# Designing a nanobody against bacterial ribosomal protein uL24

The target, bacterial large ribosomal subunit protein uL24: MSIDLKKGDTIKVMAGKDRSKTGKVVGVDRKSGLLTVEGVNIRTRFERSKRQNQKGQKVQFPAPFNPSKVMLVCPNCGQITRIGHVIASSGKKLRACKKCKSSF

The starting binder, a 116-residue nanobody: QVQLQESGGGLVQPGGSLRLSCAASGDTSNIFITGWYRQSPGKQRELVATINKDGNTYHVYSVKGRFTISRENAKNAWYLQMNSLKPEDTGVYYCHAVIYGQPFSWGQGTQVTVSS

Structure prediction before any mutation:
């Protein structure tokens, strides 16, 4: 939903085929707005074997997807939250959990 | 994939103490946050306390200073020390885990009753 998500965040999928799954964000594409999350939107591709006399193998990977159906899992309290913001004493804008109010 | 089992509930007088324990078994390698929720009669399940992977704790206002969450990583266990118990603390207490790649995990619940 928001591009406020960052690599390393934990999210929960709120709708669709992966509903209820949680996972760590491993990539955010700012231009397309797509998100890559461990364990979510898993696709399969076929990879050739490195050894000539072996069959290739199926490889699973998390494909990018539109983040409209995910919410943040707060890294401090573990609740499902939207992302707020606060200004730190340094003047820097930090993200904040709207439920426990902690910054992160 | 992960099984959670609570213990330590019971009947106690106001001002008393209880210690709840949660043991996790199964595929525990991706636990991210652990905690406790409770459900009072006629109410929805509410957060009590959590401890994250860095060891930082969060306690809701109504229990702050009275309850303490702790964790024993070697045993895949976490605890809720409940002191200065009040009748409004009565309810079913559920241990809780956030696990990468899985839905939120819950125990079956343990009853805590605070009455004279």
């Amino acid at each position: 939903m928001s591009i406020d998500l960052k690599k390393g965040d934990t999210i929960k999928v709120m709708a669709g085929k992966d509903r209820s799954k949680t996972g760590k964000v491993v990539g955010v594409d700012r231009k397309s707005g797509l998100l890559t999350v461990e364990g979510v939107n898993i696709r399969t591709r076929f990879e050739r074997s490195k050894r000539q006399n072996q069959k290739g193998q199926k490889v699973q990977f998390p494909a990018p997807f539109n983040p409209s159906k995910v919410m943040l899992v707060c890294p401090n309290c573990g609740q499902i939250t939207r992302i707020g913001h606060v200004i730190a004493s340094s003047g820097k804008k930090l993200r904040a959990c709207k439920k426990c109010k902690s910054s992160f | 994939q992960v099984q959670l089992q609570e213990s330590g509930g019971g009947l106690v007088q106001p001002g008393g103490s209880l210690r709840l324990s949660c043991a996790a078994s199964g595929d525990t390698s991706n636990i991210f946050i652990t905690g406790w929720y409770r459900q009072s009669p006629g109410k929805q399940r509410e957060l009590v306390a959590t401890i994250n992977k860095d060891g930082n704790t969060y306690h809701v206002y109504s229990v702050k200073g009275r309850f303490t969450i702790s964790r024993e990583n070697a045993k895949n266990a976490w605890y809720l020390q409940m002191n200065s118990l009040k009748p409004e603390d009565t309810g079913v207490y559920y241990c809780h885990a956030v696990i990468y790649g899985q839905p939120f995990s819950w125990g079956q619940g343990t009853q805590v009753t605070v009455s004279s």

All structures and outcomes here were computed, and no binding was measured experimentally. Numbering runs sequentially along each chain, without an antibody numbering scheme.

The nanobody's three recognition loops, CDR1 to CDR3, covered a site built from strands and loops. In CDR3, the backbone of Ile99, Gly101 and Gln102 hydrogen-bonded to target Thr22, flanked by the side chains of Tyr100, Pro103 and Phe104. CDR2 met the target loop from Pro75 to Cys77. In CDR1, Phe32 rested on target Thr10 and Ile33 on target Pro75 and Gly78, while framework Leu47 touched target Gln79.

Each variant was compared with the template, the best design up to that point. Swaps always refer to the binder.

## 1. V98M and Y100S

With V98M and Y100S in CDR3, the variant ranked far lower. Tyr100 had lain across target Thr10, Gly23 and Lys24, whereas the small serine only grazed that area. Met98 pressed on target Val73 and Gly78, which valine had merely brushed, but binder Phe104 lost Val73 and binder Ile33 lost Pro75. Losing the ring, crowding by methionine, or both could have been responsible.

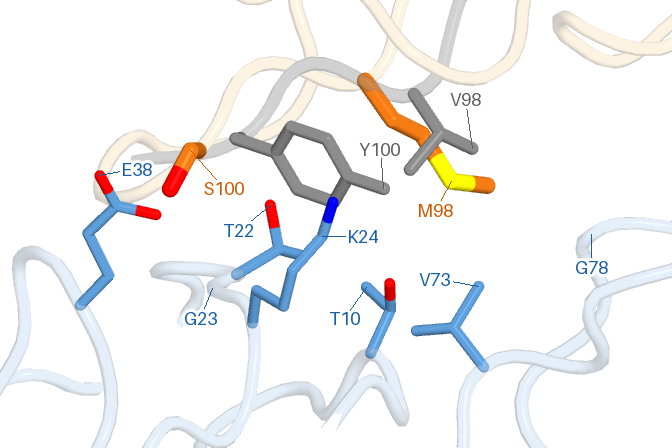
Y100S and V98M near target Thr10, Gly23, Lys24, Val73 and Gly78, with old side chains gray, new ones orange and target residues blue. Only one of the repeated predictions is pictured each time, with dashes for its possible hydrogen bonds; a bond that most other predictions lack is treated as absent in the text.

## 2. P103Y and F104T

The CDR3 swaps P103Y and F104T were predicted to be severely damaging, and the binder could not be placed reliably. Pro103 had sat against target Ser20, and Phe104 against target Lys12, Thr22, Val73 and Ile80. Threonine is probably too small to cover that largely nonpolar patch, though losing proline's rigidity may also have mattered.

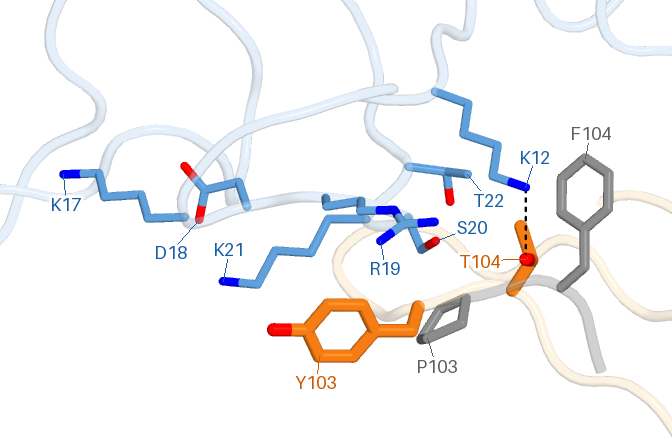
F104T and P103Y near target Lys12, Ser20, Lys21 and Thr22.

## 3. D54N

D54N in CDR2 was predicted to be tolerated, with about the same rank. Neither aspartate nor asparagine held a lasting contact with the target, so the charge apparently mattered little. The template kept Asp54.

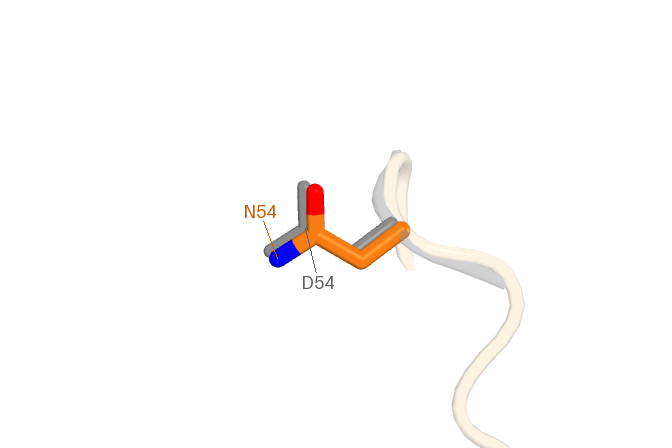
D54N, with no target residue near enough to draw.

## 4. P103L and F104K

Combining P103L with F104K underperformed badly in silico and yielded no dependable pose. Lysine would bring a positive charge to the patch that the phenyl ring had covered, close to target Lys12. As in variant 2, however, the proline and the ring went together, so their contributions could not be separated.

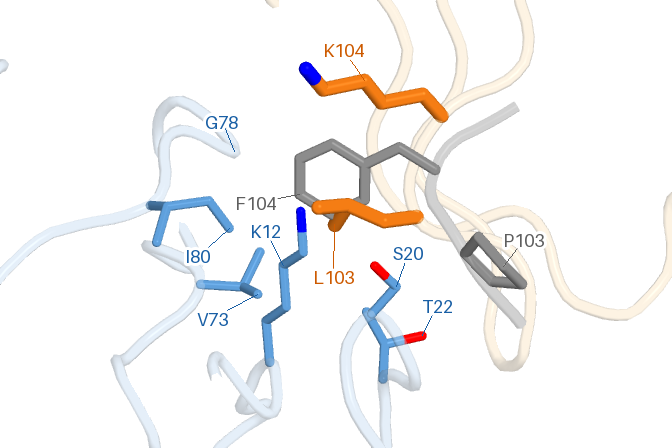
F104K and P103L near target Lys12, Ser20, Val73 and Ile80.

## 5. F32L and T50M

After F32L in CDR1 and T50M in CDR2, the modelled interface deteriorated sharply, leaving the pose uncertain. Thr50 had nestled against target Cys77 and hydrogen-bonded to the backbone there and at Asn76. Methionine is longer and has no hydroxyl, while leucine removed the ring that had rested on target Thr10. Either could have contributed.

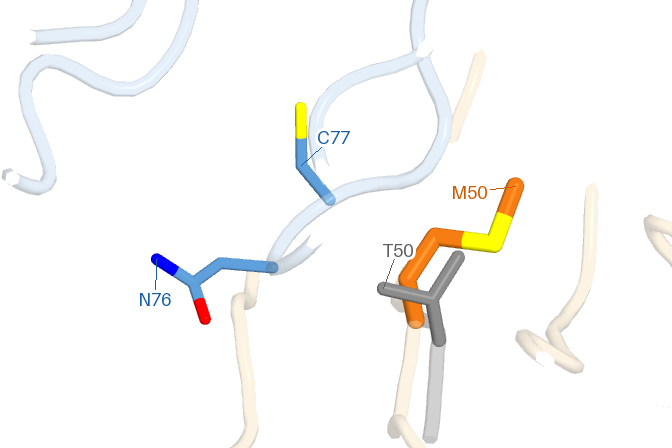
T50M beside target Asn76 and Cys77.

## 6. V98G

On its own, V98G outperformed the template in silico. Valine had only skimmed target Thr22, Val73 and Gly78, and glycine made no stable contact. The gain appeared nearby, where binder Phe32 now reached target Thr22 and Val73, although binder Ile33 lost its packing on Pro75 and Phe104 its packing on Lys12. Removing the side chain probably gave the Phe32 ring room to settle. This variant became the template.

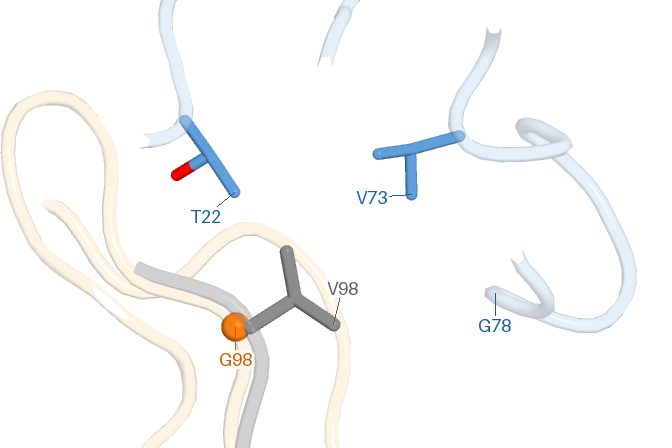
V98G near target Thr22, Val73 and Gly78.

## 7. Q102P

Q102P in CDR3 was predicted to diminish binding greatly. The backbone of Gln102 had hydrogen-bonded to target Thr22, but proline only brushed Ser20 and Thr22, and binder Phe104 came off target Ile80. Proline lacks an amide hydrogen and restricts the main chain, which probably disrupted the pairing with the target strand.

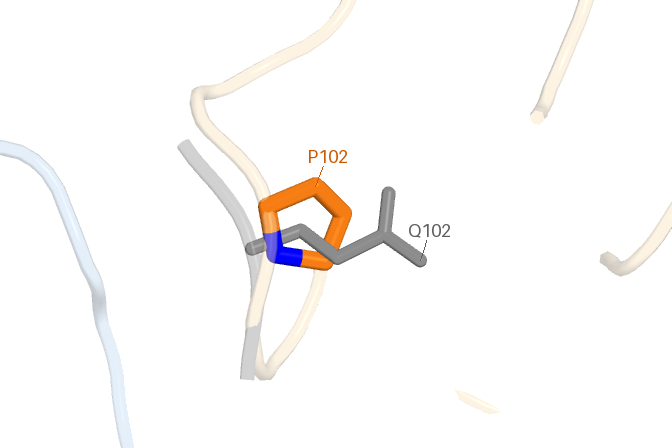
Q102P, shown without any target residues.

## 8. T50V and G101W

The variant carrying T50V and G101W ranked much lower and had no trustworthy pose. Valine resembles threonine in shape but lacks the hydroxyl that can bond to the target backbone around Cys77. Tryptophan added great bulk where Gly101 had paired with the backbone of target Thr22. Neither swap could be singled out.

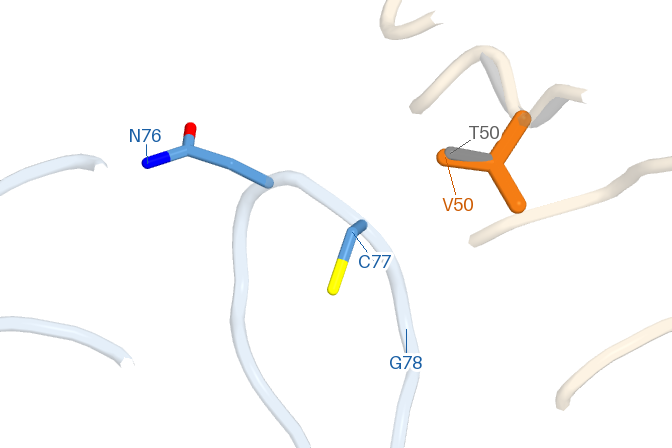
T50V near target Asn76, Cys77 and Gly78, with the variant laid onto the template's pose.

## 9. I33R

With I33R in CDR1, the modelled interface deteriorated. Isoleucine had lightly touched the target from Cys74 to Gly78. Arginine lay against Gly78 and hydrogen-bonded to the backbone of Pro75 and Asn76, and binder Tyr58 gained contact with Asn76. However, binder Asn52 lost its bond to Pro75, Thr50 its packing on Cys77, and Phe32 its packing on Thr22. The long side chain seemed to win its contacts at its neighbours' expense.

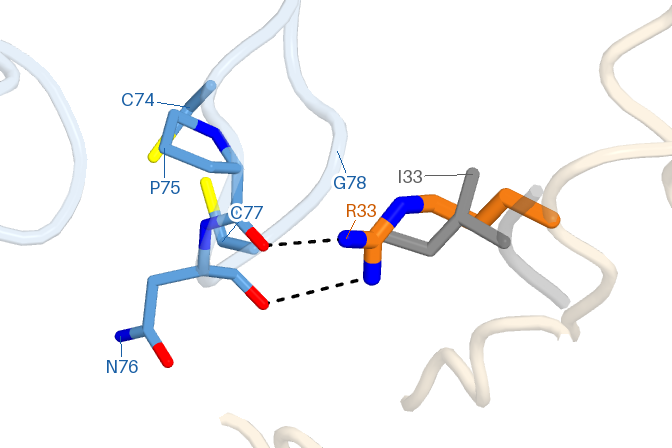
I33R beside the target stretch from Cys74 to Gly78.

## 10. Y58N

Y58N in CDR2 fell far below the template in silico. Tyrosine had spanned target Cys77 and Cys100, whereas asparagine reached only Cys77. Binder Thr50 also lost its hydrogen bond to Cys77, and binder Phe32 slipped off Thr22. A flat ring probably covers the two cysteines better than a short amide can.

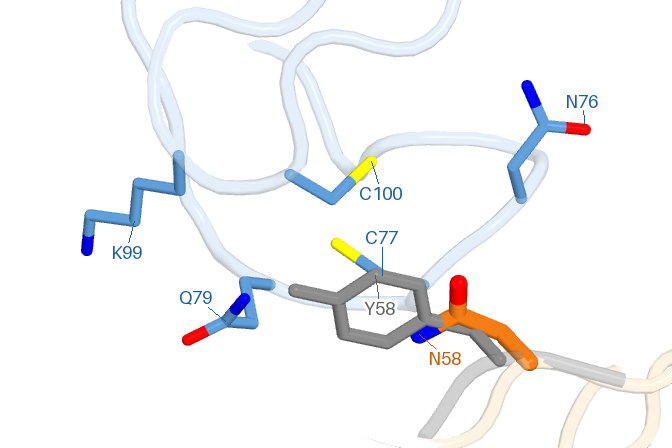
Y58N near target Asn76, Cys77 and Cys100.

## 11. Y58H and I99A

Together, Y58H and I99A were predicted to boost binding. Histidine's smaller ring still covered target Cys77 and Cys100. In CDR3, Ala99 kept the hydrogen bond to target Thr22, which came from the backbone and did not need isoleucine's bulk. Binder Phe104 also regained target Lys12. The contacts did not reveal which swap helped, and both entered the template.

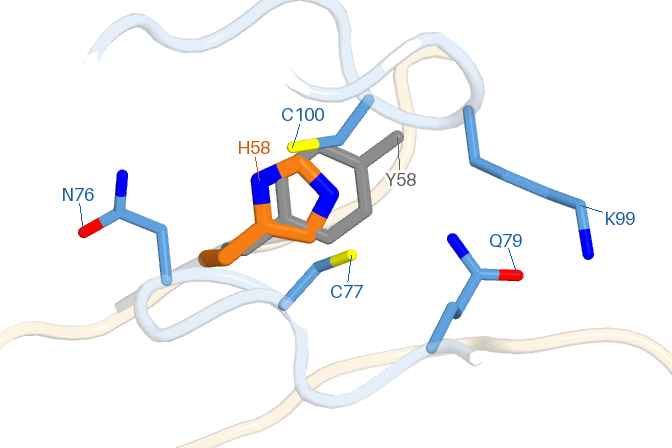
Y58H near target Cys77, Gln79 and Cys100.

## 12. F32Y and G101R

The pair F32Y and G101R ranked higher. Tyr32 kept the ring's contacts with target Thr10, Thr22 and Val73 and added a hydrogen bond to Thr22. Arg101 retained the backbone pairing with Thr22, while reaching target Glu38 and Gly39 and forming a salt bridge with Glu38. Each added a polar interaction while preserving the old contacts, so either or both may have helped. Both were carried forward.

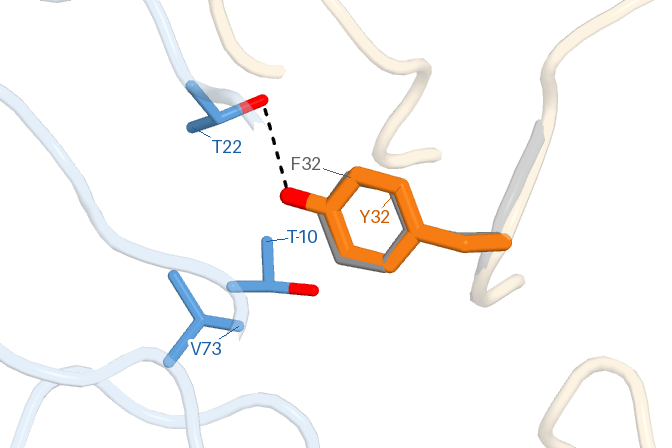
F32Y near target Thr10, Thr22 and Val73.

## 13. Y32I and N52S

Introducing Y32I and N52S was predicted to be highly damaging, and no clear pose emerged. Isoleucine offers neither the ring nor the hydroxyl with which Tyr32 had met target Thr22. In CDR2, serine may be too short to replace the bond from Asn52 to the backbone of target Pro75. The two effects could not be told apart.

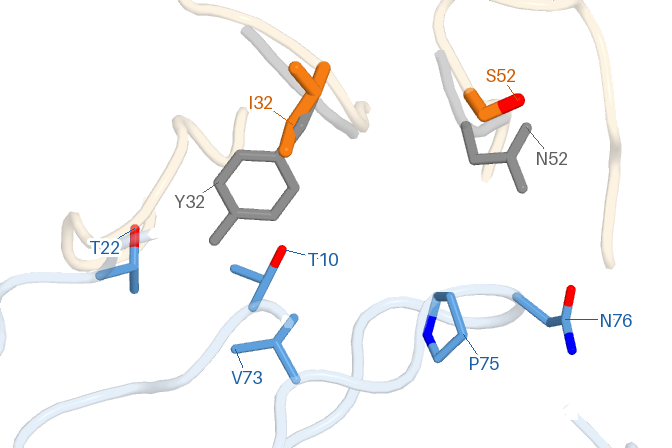
Y32I and N52S near target Thr10, Thr22, Val73 and Pro75, with the variant overlaid on the template's pose.

## 14. H58Y and R101P

H58Y with R101P underperformed heavily in silico, without a reliable placement. Tyr58 had fitted against target Cys77 and Cys100 in earlier templates, which made proline the likelier suspect, though it was not tested alone. It removed the charge facing target Glu38 and could have distorted the backbone paired with Thr22.

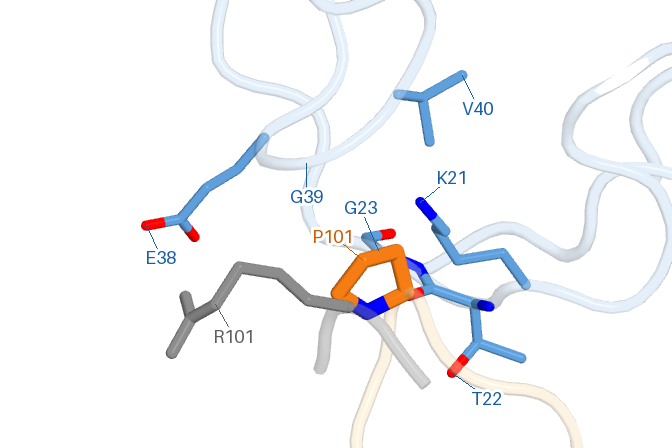
R101P near target Thr22, Glu38 and Gly39, with the variant superposed on the template's pose.

## 15. N52L and R101Y

With N52L and R101Y, the rank dropped steeply. Leu52 touched target Asn76 but could not reproduce asparagine's hydrogen bond to Pro75. Tyr101 kept the pairing with target Thr22 and the contacts with Glu38 and Gly39, but traded the salt bridge for a hydrogen bond. Binder Tyr32 also lost its packing on Thr22 and Val73. Similar surface coverage apparently did not make up for these combined losses.

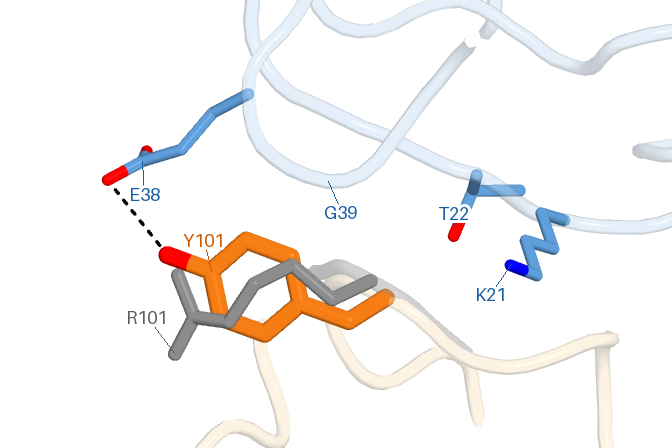
R101Y near target Thr22, Glu38 and Gly39.

## 16. T50Y and R101L

T50Y and R101L were predicted to diminish binding drastically, and the pose was unresolved. Tyrosine may be too large for threonine's place against target Cys77, and leucine cannot form a salt bridge with target Glu38. Either could have played a part.

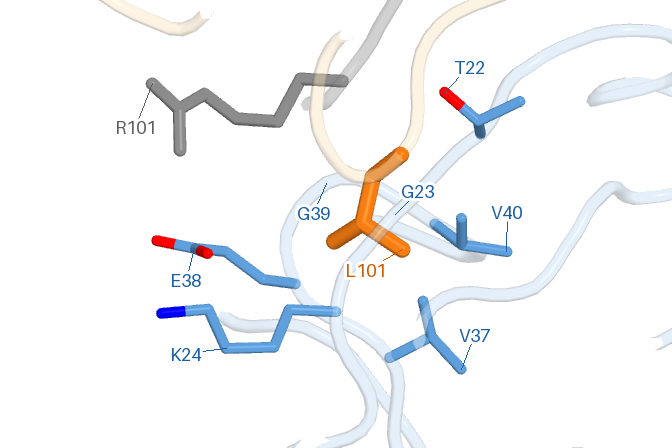
R101L near target Thr22, Glu38 and Gly39, with the variant placed on the template's pose.

## 17. I33W and N52F

With I33W and N52F, the variant ranked far lower and found no convincing pose. Ile33 had rested on target Gly78, and Asn52 had bonded to the backbone of Pro75. Two large rings may have crowded this stretch, and phenylalanine's side chain cannot donate that bond.

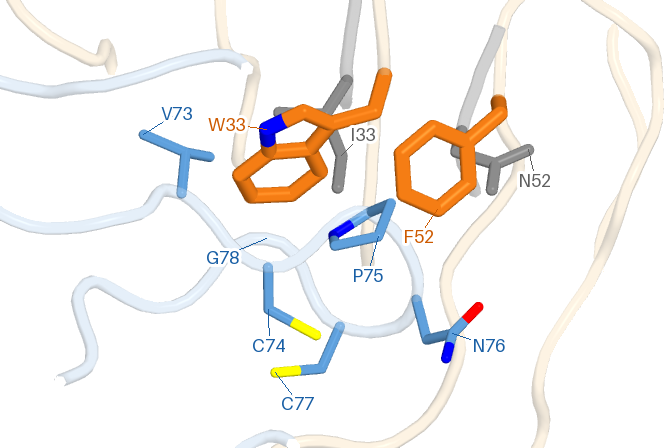
I33W and N52F beside the target stretch from Val73 to Gly78.

## The final design

The best design came from variant 12 and carried F32Y, Y58H, V98G, I99A and G101R. It ranked far higher than the start, and its interface was predicted with confidence.

Its sequence: QVQLQESGGGLVQPGGSLRLSCAASGDTSNIYITGWYRQSPGKQRELVATINKDGNTHHVYSVKGRFTISRENAKNAWYLQMNSLKPEDTGVYYCHAGAYRQPFSWGQGTQVTVSS

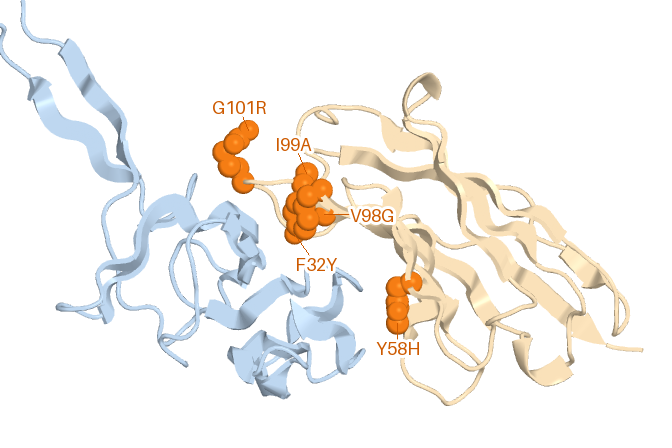
The whole final complex, with the target pale blue, the binder pale orange and the side chains that differ from the start as orange spheres.

## What this target wants

The predictions favored a CDR3 whose backbone bonded to target Thr22 through positions 99, 101 and 102, with no proline at the latter two. Glycine at 98 was favored, apparently by leaving room for an aromatic ring at 32, and alanine sufficed at 99.

Rings supplied much of the modelled packing: binder Tyr32 on target Thr10, Thr22 and Val73, binder Tyr100 on target Thr10, Gly23 and Lys24, and binder Phe104, beside Pro103, on the patch around target Val73 and Ile80. Position 58 favored histidine or tyrosine over asparagine for spanning target Cys77 and Cys100.

The favored polar groups had specific partners: binder Thr50 and Asn52 with the target backbone at Cys77 and Pro75, and binder Arg101 with target Glu38. The predictions argued against shrinking the rings to nonaromatic residues, putting bulky side chains at 33, 50 or 52, or giving up those polar bonds. Much of that evidence came from paired swaps, so it was firmest for the changes tested alone, at 33, 58, 98 and 102.